Client: My target is CMRF35-like molecule 7 from Aplocheiloidei: MKIRLIITIFLLGGLWETEALTGDVGQKVTIKCVHSYADTNVKYFCSGACSDRDVLITSRKPDSSGKYSIKDEGNTFYVTISDLKLEDSGTYWCGIERVGADTFVKVILTVKQSE

My starting nanobody is: QVQLVESGGGLVQAGGSLRLSCAVSGRTFSGLNTGWFRQAPGKEREFVAGIRVALETSYVADSAKGRFTISRDNAKNSVYLQMDSLKPEDTALYYCAASEGRPDIGRFSVEGFDYWGQGTQVTVSS

Modelled complex:
């Protein structure tokens, strides 16, 4: 299991926290998502553009998938992706549901064949 | 095309209850986020309550918290607003709204909704 925290990249007009992670085929990876003022908010994990149809798992049903799980600890939550495949490589988001616009941490996952 | 038709408005005494209904017709009801807004004369349209389908969450504005409940019946393609303990300041035109959802826009703002009903009047007398 590999866990890495990557430095936040600030862009004009917004603040983005970005994690870049590497995982091995057949293994799992755990993503640490840190958000301020999110103790009781609904947490979720999504792929791609993170439209509502791209939601993979939520803290309302944290073990509803064999592939994805969430452990919600308030301002920190953990997402585990199991049984990694090469096609799992891509862009993901740790999302926090808010009354206004949701807030996000960007996650870039690269899955590699074991050395 | 999505169409929304509200019903259930009317005149009610303060402390009373009403249940608003919104019939949603069109091809994609099950995936739509839905909500209720209201507008009193001379005021801006304001969010009252909403349901976000993908997250299975609902929200109620602070002004209505503990008094109003939003619910959804997928078999009837309908959204409901149960309004209890009504006050004269709840008097407004109530709109049903629906959205396909966008992650970067406040989903309970007017700008976050794509489809709107014509509204149903709720009048709460002293």
């Amino acid at each position: 299991m590999k866990i890495r925290l990557i430095i936040t990249i600030f862009l004009l007009g917004g603040l983005w926290e970005t994690e870049a992670l590497t995982g091995d085929v057949g293994q799992k990876v755990t993503i640490k998502c840190v958000h301020s003022y999110a103790d009781t908010n609904v947490k979720y994990f999504c792929s791609g553009a993170c439209s509502d149809r791209d939601v993979l798992i939520t803290s309302r049903k944290p073990d509803s998938s064999g592939k994805y799980s969430i452990k919600d600890e308030g301002n920190t939550f953990y997402v585990t992706i199991s049984d990694l495949k090469l096609e799992d490589s891509g862009t993901y988001w740790c999302g926090i549901e808010r009354v206004g616009a949701d807030t996000f941490v960007k996650v870039i996952l690269t899955v590699k064949q074991s050395e | 095309q999505v169409q929304l038709v509200e019903s259930g408005g009317g005149l009610v005494q303060a402390g009373g209850s009403l249940r608003l209904s919104c019939a949603v017709s069109g091809r994609t009801f099950s995936g739509l986020n839905t909500g209720w807004f209201r507008q009193a004369p001379g005021k801006e349209r304001e969010f009252v309550a909403g349901i976000r389908v993908a997250l299975e969450t609902s929200y109620v504005a602070d002004s209505a918290k503990g008094r109003f409940t939003i619910s959804r019946d997928n078999a009837k393609n309908s959204v409901y607003l149960q309004m209890d303990s009504l006050k004269p300041e709840d008097t407004a035109l109530y709109y049903c709204a629906a959205s396909e959802g966008r992650p970067d826009i406040g989903r309970f703002s007017v700008e976050g909704f794509d489809y709107w009903g014509q509204g149903t009047q709720v009048t709460v007398s002293s």

Where does it sit?

Consultant: On strands, loops and a helical stretch, where the target offers acidic Asp52, Glu97 and Asp102 alongside aromatic Tyr44 and Phe104. Numbering is sequential along each chain, without an antibody scheme. Every structure and binding effect here is computed, not measured.

Client: Binder Leu55 in CDR2 rests against target Tyr44, Thr58 and Glu97. By your estimate, does p.Leu55Phe strengthen, weaken or preserve binding?

Consultant: Weakens, by this estimate. No reliable pose emerges; the ring may be too bulky for leucine's niche.

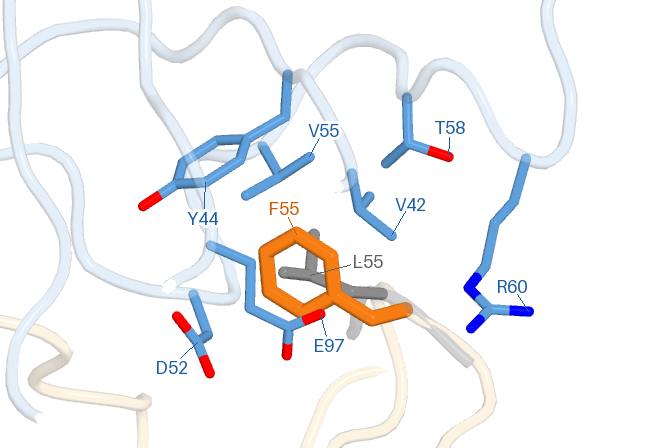
Mutation p.Leu55Phe, old side chain gray and new orange, with target residues including Tyr44, Thr58 and Glu97 in blue. Only one of the repeated predictions is pictured each time, with dashes for its possible hydrogen bonds; the text goes by what most predictions agree on, which may be fewer bonds.

Client: Binder Pro103 in CDR3 touches target Cys50, Ser51 and Phe104. Should I prioritize p.Pro103Arg?

Consultant: Yes; predicted binding rises, making this the baseline. Arginine lies against target Cys50, Trp93 and Phe104 and hydrogen-bonds to the Ala49 backbone. Its length and polar tip probably suit this aromatic patch.

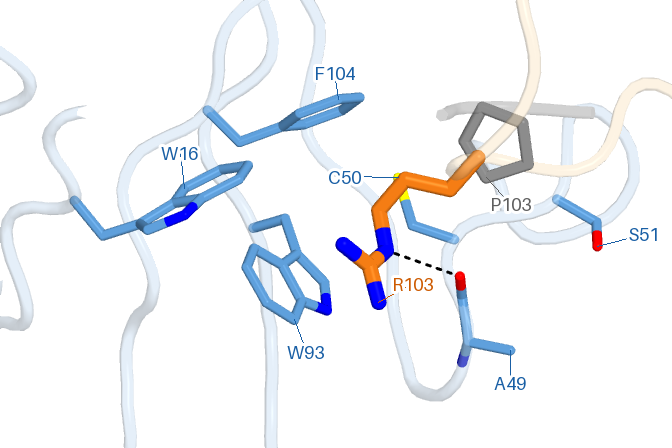
Mutation p.Pro103Arg with target Ala49, Cys50, Trp93 and Phe104.

Client: Binder Thr57 hydrogen-bonds to target Glu97, binder Gly101 to the target's Asp52 backbone, and binder Arg103 covers that patch. Will p.Thr57Phe/p.Gly101His/p.Arg103Ser engage the target more strongly?

Consultant: No, far less strongly, the prediction says. The variant cannot be placed with confidence, and no single mutation can be blamed.

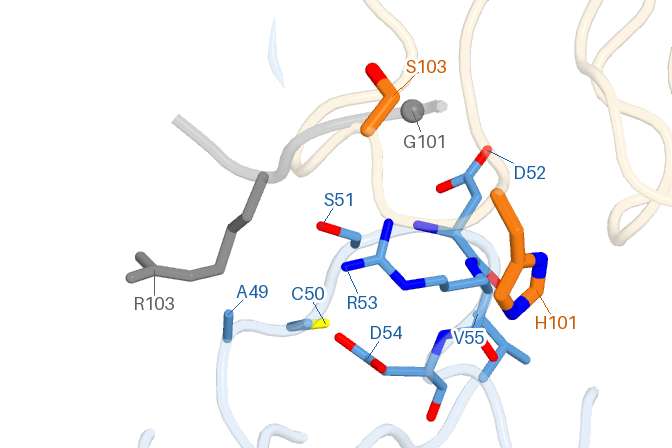
Mutations p.Arg103Ser/p.Gly101His laid onto the earlier pose, with target Ala49, Cys50 and Asp52.

Client: Binder Asp104 in CDR3 has no steady partner. Before I order p.Asp104Gly, does it hurt binding?

Consultant: No, it's predicted to be essentially neutral, so the baseline stays. Glycine only grazes target Phe104. Binder Arg107 trades target Asp52 for Glu97 and Arg98, perhaps an even exchange.

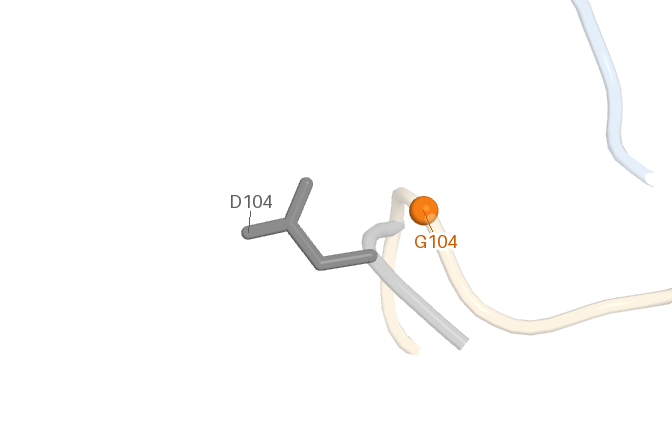
Mutation p.Asp104Gly, with no target residue near enough to draw.

Client: Binder Arg107 in CDR3 forms salt bridges with target Asp52 and Asp102. Is p.Arg107Val enhancing, neutral or detrimental for affinity?

Consultant: Detrimental, as modelled, with no dependable pose. This baseline seems to rely on those charge pairs, which valine cannot form.

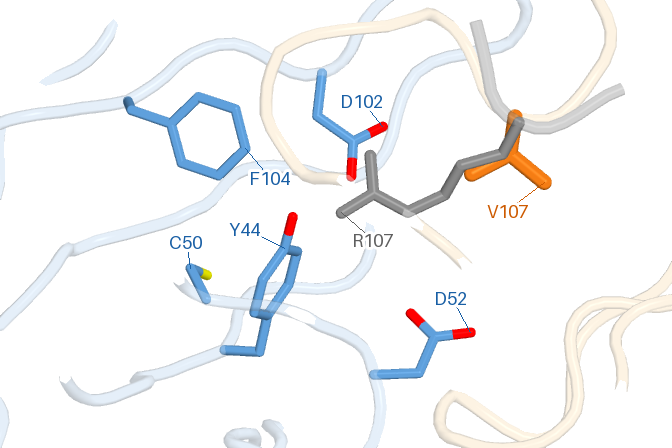
Mutation p.Arg107Val with target Asp52 and Asp102.

Client: Binder Phe108 in CDR3 makes no lasting contact. Does p.Phe108His make a better binder?

Consultant: Yes, by prediction, and it becomes the baseline. Histidine settles against target Val99 and Gly100, while binder Arg107 leaves target Asp52 and reaches the Arg98 backbone. A smaller, more polar ring may suit that loop.

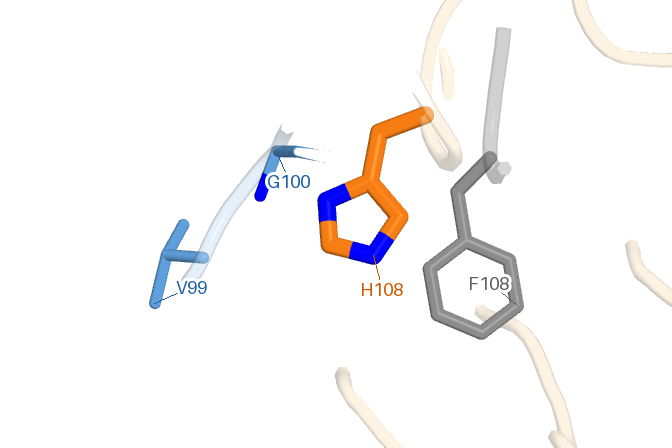
Mutation p.Phe108His with target Val99 and Gly100.

Client: Binder Glu56 in CDR2 pairs with target Lys61 and bonds through its backbone to target Arg60; binder Gly31 in CDR1 and Asp104 lack steady contacts. What is your estimate for p.Gly31Lys/p.Glu56Tyr/p.Asp104Gly?

Consultant: Stronger binding, by this estimate, and all three carry forward. Tyrosine keeps the backbone bond and lies along target Thr58, Arg60 and Lys61; the other two find no steady partner. Broader packing may outweigh the lost salt bridge, but tyrosine's contribution isn't isolated.

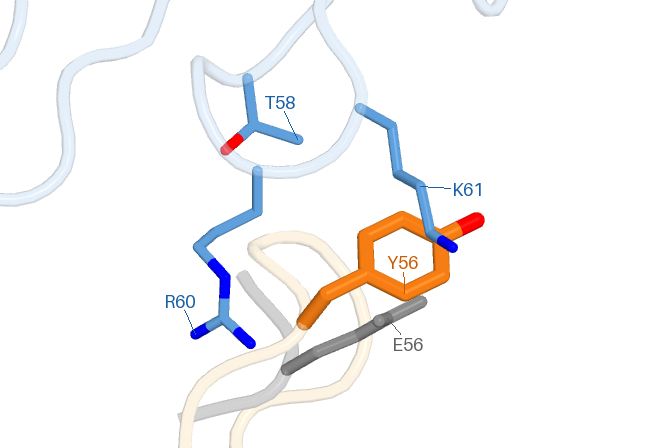
Mutation p.Glu56Tyr with target Thr58, Arg60 and Lys61.

Client: Binder Ala54 in CDR2 touches target Asp52 and Val55; binder Arg107 holds target Arg98 and Asp102. Should I prioritize p.Ala54Phe/p.Arg107Val?

Consultant: Yes; computed binding rises, and both join the baseline. Phenylalanine meets target Asp52 and Arg53, valine has no stable contact, and binder Tyr59 hydrogen-bonds to target Glu97. Valine alone is unfavorable in the earlier baseline, so either the ring compensates or the intervening mutations make that arginine dispensable.

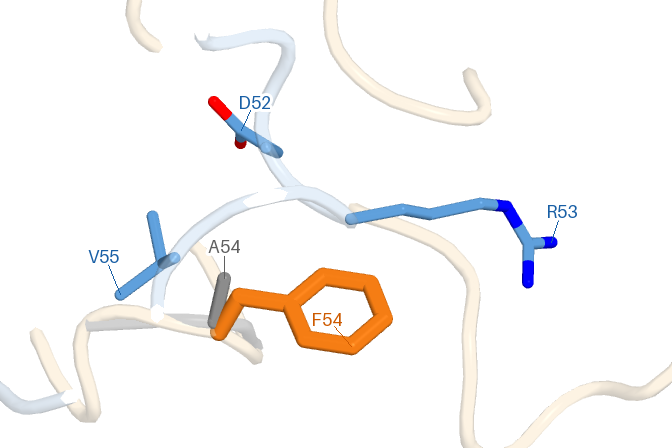
Mutation p.Ala54Phe with target Asp52, Arg53 and Val55.

Client: Binder Arg52 in CDR2 bridges target Asp52, Glu97 and Asp102. Binder Tyr56 lines target Thr58, Arg60 and Lys61, and binder Gly101 keeps its backbone bond. Will p.Arg52Ile/p.Tyr56Trp/p.Gly101Asn engage more strongly?

Consultant: No, expect far weaker binding, with no trustworthy pose. Removing a positive charge from the acidic cluster is a plausible cause, though the other mutations may contribute.

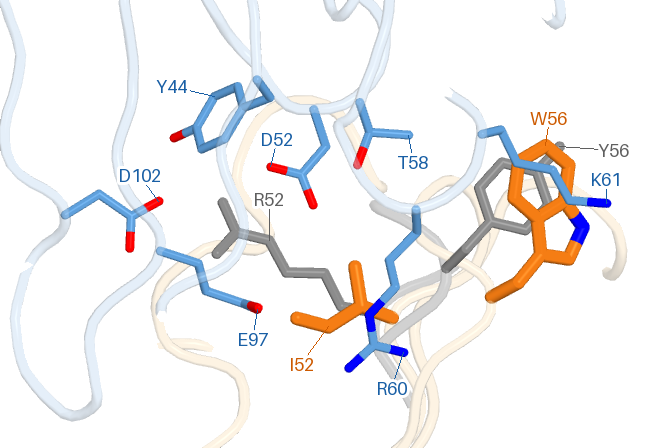
Mutations p.Tyr56Trp/p.Arg52Ile laid onto the earlier pose, with target Asp52, Lys61, Glu97 and Asp102.

Client: Binder Thr57 touches target Val42 and Arg60 and hydrogen-bonds to Glu97; binder Arg103 occupies the aromatic patch. Before I order p.Thr57Tyr/p.Arg103Ile, does it hurt?

Consultant: Yes, predicted binding suffers greatly. Tyrosine keeps threonine's neighbors without its hydrogen bond, isoleucine reaches only target Ser51, and binder Arg52 loses its bridge to target Glu97. Either mutation could be responsible.

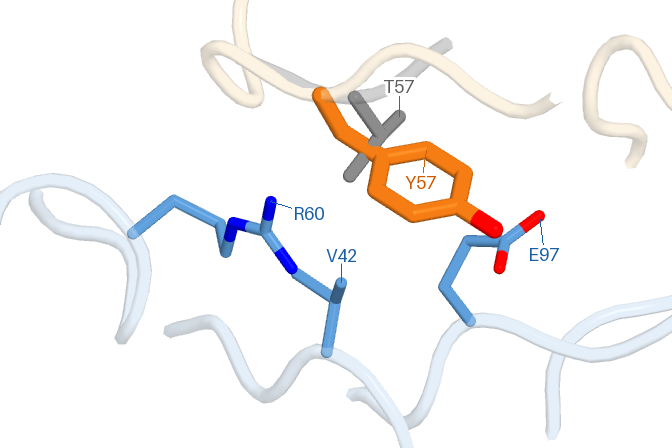
Mutation p.Thr57Tyr with target Val42, Arg60 and Glu97.

Client: Binder Gly104 now bonds backbone to backbone with target Asp102. How would you classify p.Gly104Ser?

Consultant: Strongly detrimental, as computed. Serine hydrogen-bonds to the backbone of target Cys50 and Ser51, while binder Arg103 loses target Ala49, Cys50 and Trp93. The new bonds may pull the loop out of place. Size alone is a doubtful explanation, since aspartate and glycine fare alike in an earlier baseline.

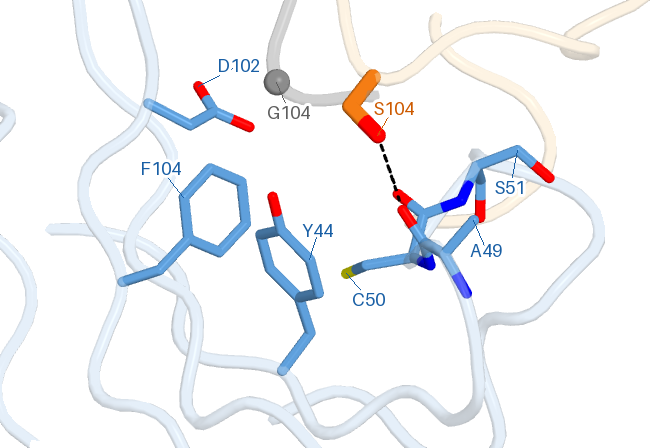
Mutation p.Gly104Ser with target Cys50, Ser51 and Asp102.

Client: Binder Phe54 covers target Asp52 and Arg53, binder Tyr56 spans target Thr58, Arg60 and Lys61, and binder Gly101 bonds to target Asp52. Does p.Phe54Met/p.Tyr56His/p.Gly101Ser make a better binder?

Consultant: No, a far worse one, by prediction. Methionine retains only target Asp52 and histidine only Lys61, while serine bonds to target Ser51 and Arg53. Reduced packing and a shifted CDR3 may both matter.

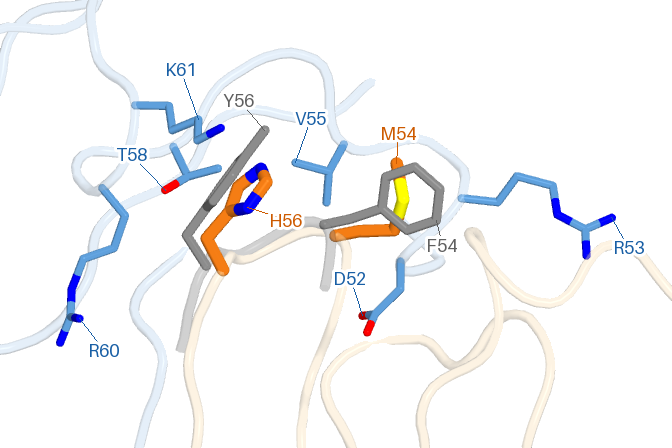
Mutations p.Phe54Met/p.Tyr56His with target Asp52, Arg53, Arg60 and Lys61.

Client: Binder Lys31 has no regular partner. Would you estimate that p.Lys31Glu strengthens, weakens or preserves binding?

Consultant: Preserves it, by this estimate, so lysine stays. Glutamate gains a salt bridge to target Arg53, perhaps offset by the cost of shedding water.

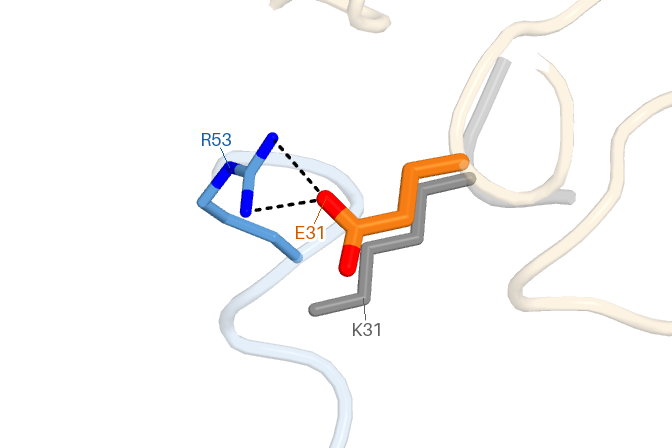
Mutation p.Lys31Glu with target Arg53.

Client: Binder Phe54, Tyr56 and Arg103 pack around target Arg53, Arg60 and Trp93, respectively. Should I prioritize p.Phe54Ile/p.Tyr56Glu/p.Arg103Phe?

Consultant: No; modelled binding falls sharply. Isoleucine touches target Asp52 and Val55, glutamate pairs with target Lys61, and phenylalanine keeps the aromatic patch without bonding to target Ala49. Binder Gly101 also loses its backbone bond. These lost bonds may matter, but the mutations' effects aren't separable.

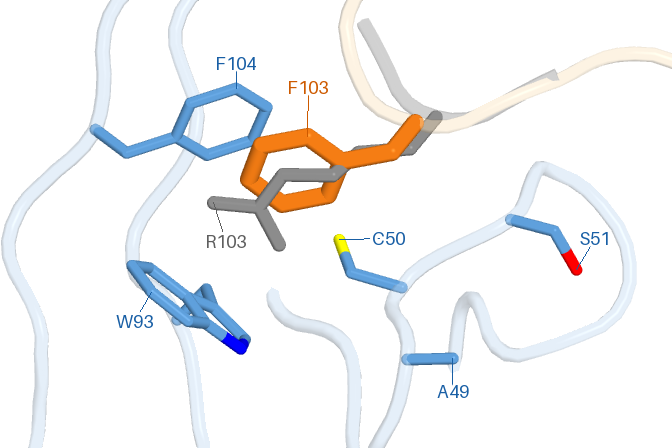
Mutation p.Arg103Phe with target Ala49, Cys50, Trp93 and Phe104.

Client: Binder Arg52 pairs with target Asp52, Glu97 and Asp102. Will p.Arg52His engage more strongly?

Consultant: No, far less strongly, as predicted. Histidine reaches only target Asp52, and binder Thr57 loses target Glu97. Shorter and mostly uncharged, histidine probably cannot span the acidic cluster.

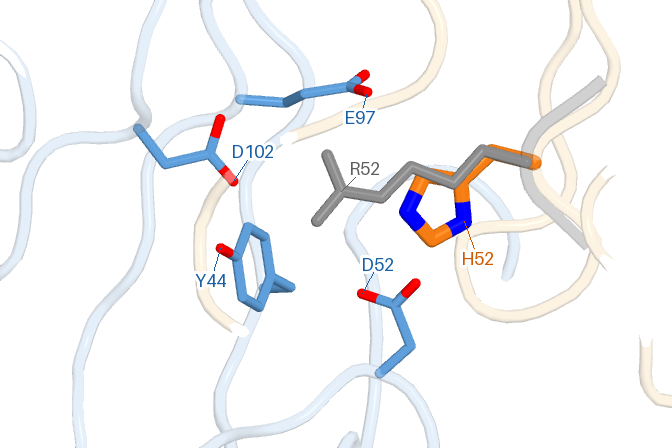
Mutation p.Arg52His with target Tyr44, Asp52, Glu97 and Asp102.

Client: Binder Gly101 in CDR3 shares a backbone hydrogen bond with target Asp52. Before I order p.Gly101Tyr, does it hurt?

Consultant: Yes, computed binding suffers badly. Tyrosine finds no steady contact, and CDR2 loses contacts with target Arg60 and Glu97. This close approach probably leaves little room for a side chain, consistent with the variants carrying histidine, asparagine or serine here.

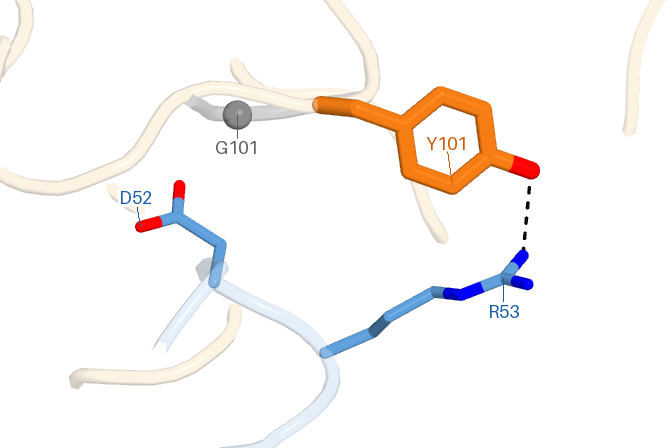
Mutation p.Gly101Tyr with target Asp52 and Arg53.

Client: Which design comes out best?

Consultant: The one carrying p.Gly31Lys/p.Ala54Phe/p.Glu56Tyr/p.Pro103Arg/p.Asp104Gly/p.Arg107Val/p.Phe108His. It is predicted to bind far better than the start, with a confidently modelled interface.

Its sequence is: QVQLVESGGGLVQAGGSLRLSCAVSGRTFSKLNTGWFRQAPGKEREFVAGIRVFLYTSYVADSAKGRFTISRDNAKNSVYLQMDSLKPEDTALYYCAASEGRRGIGVHSVEGFDYWGQGTQVTVSS

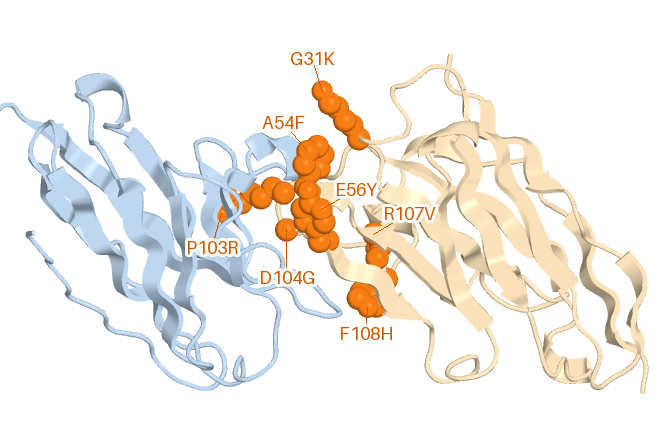
The final complex, target pale blue and binder pale orange, with side chains that differ from the start as orange spheres.

Client: What does this target want from a binder?

Consultant: The predictions favor a long positive side chain, binder Arg52, amid the target's acids, supported by hydrogen bonds from binder Asn33, Thr57 and Tyr59. They also favor binder Arg103 across the aromatic patch and His108 beside target Val99. In CDR2, they favor Leu55 flanked by aromatic Phe54 and Tyr56, though neither ring's benefit is isolated.

Keep binder Gly101 and Gly104 for close backbone pairing; position 31 tolerates either charge. Avoid phenylalanine at binder position 55, replacing Arg52 or Arg103, and adding hydrogen bonds that displace existing CDR3 contacts.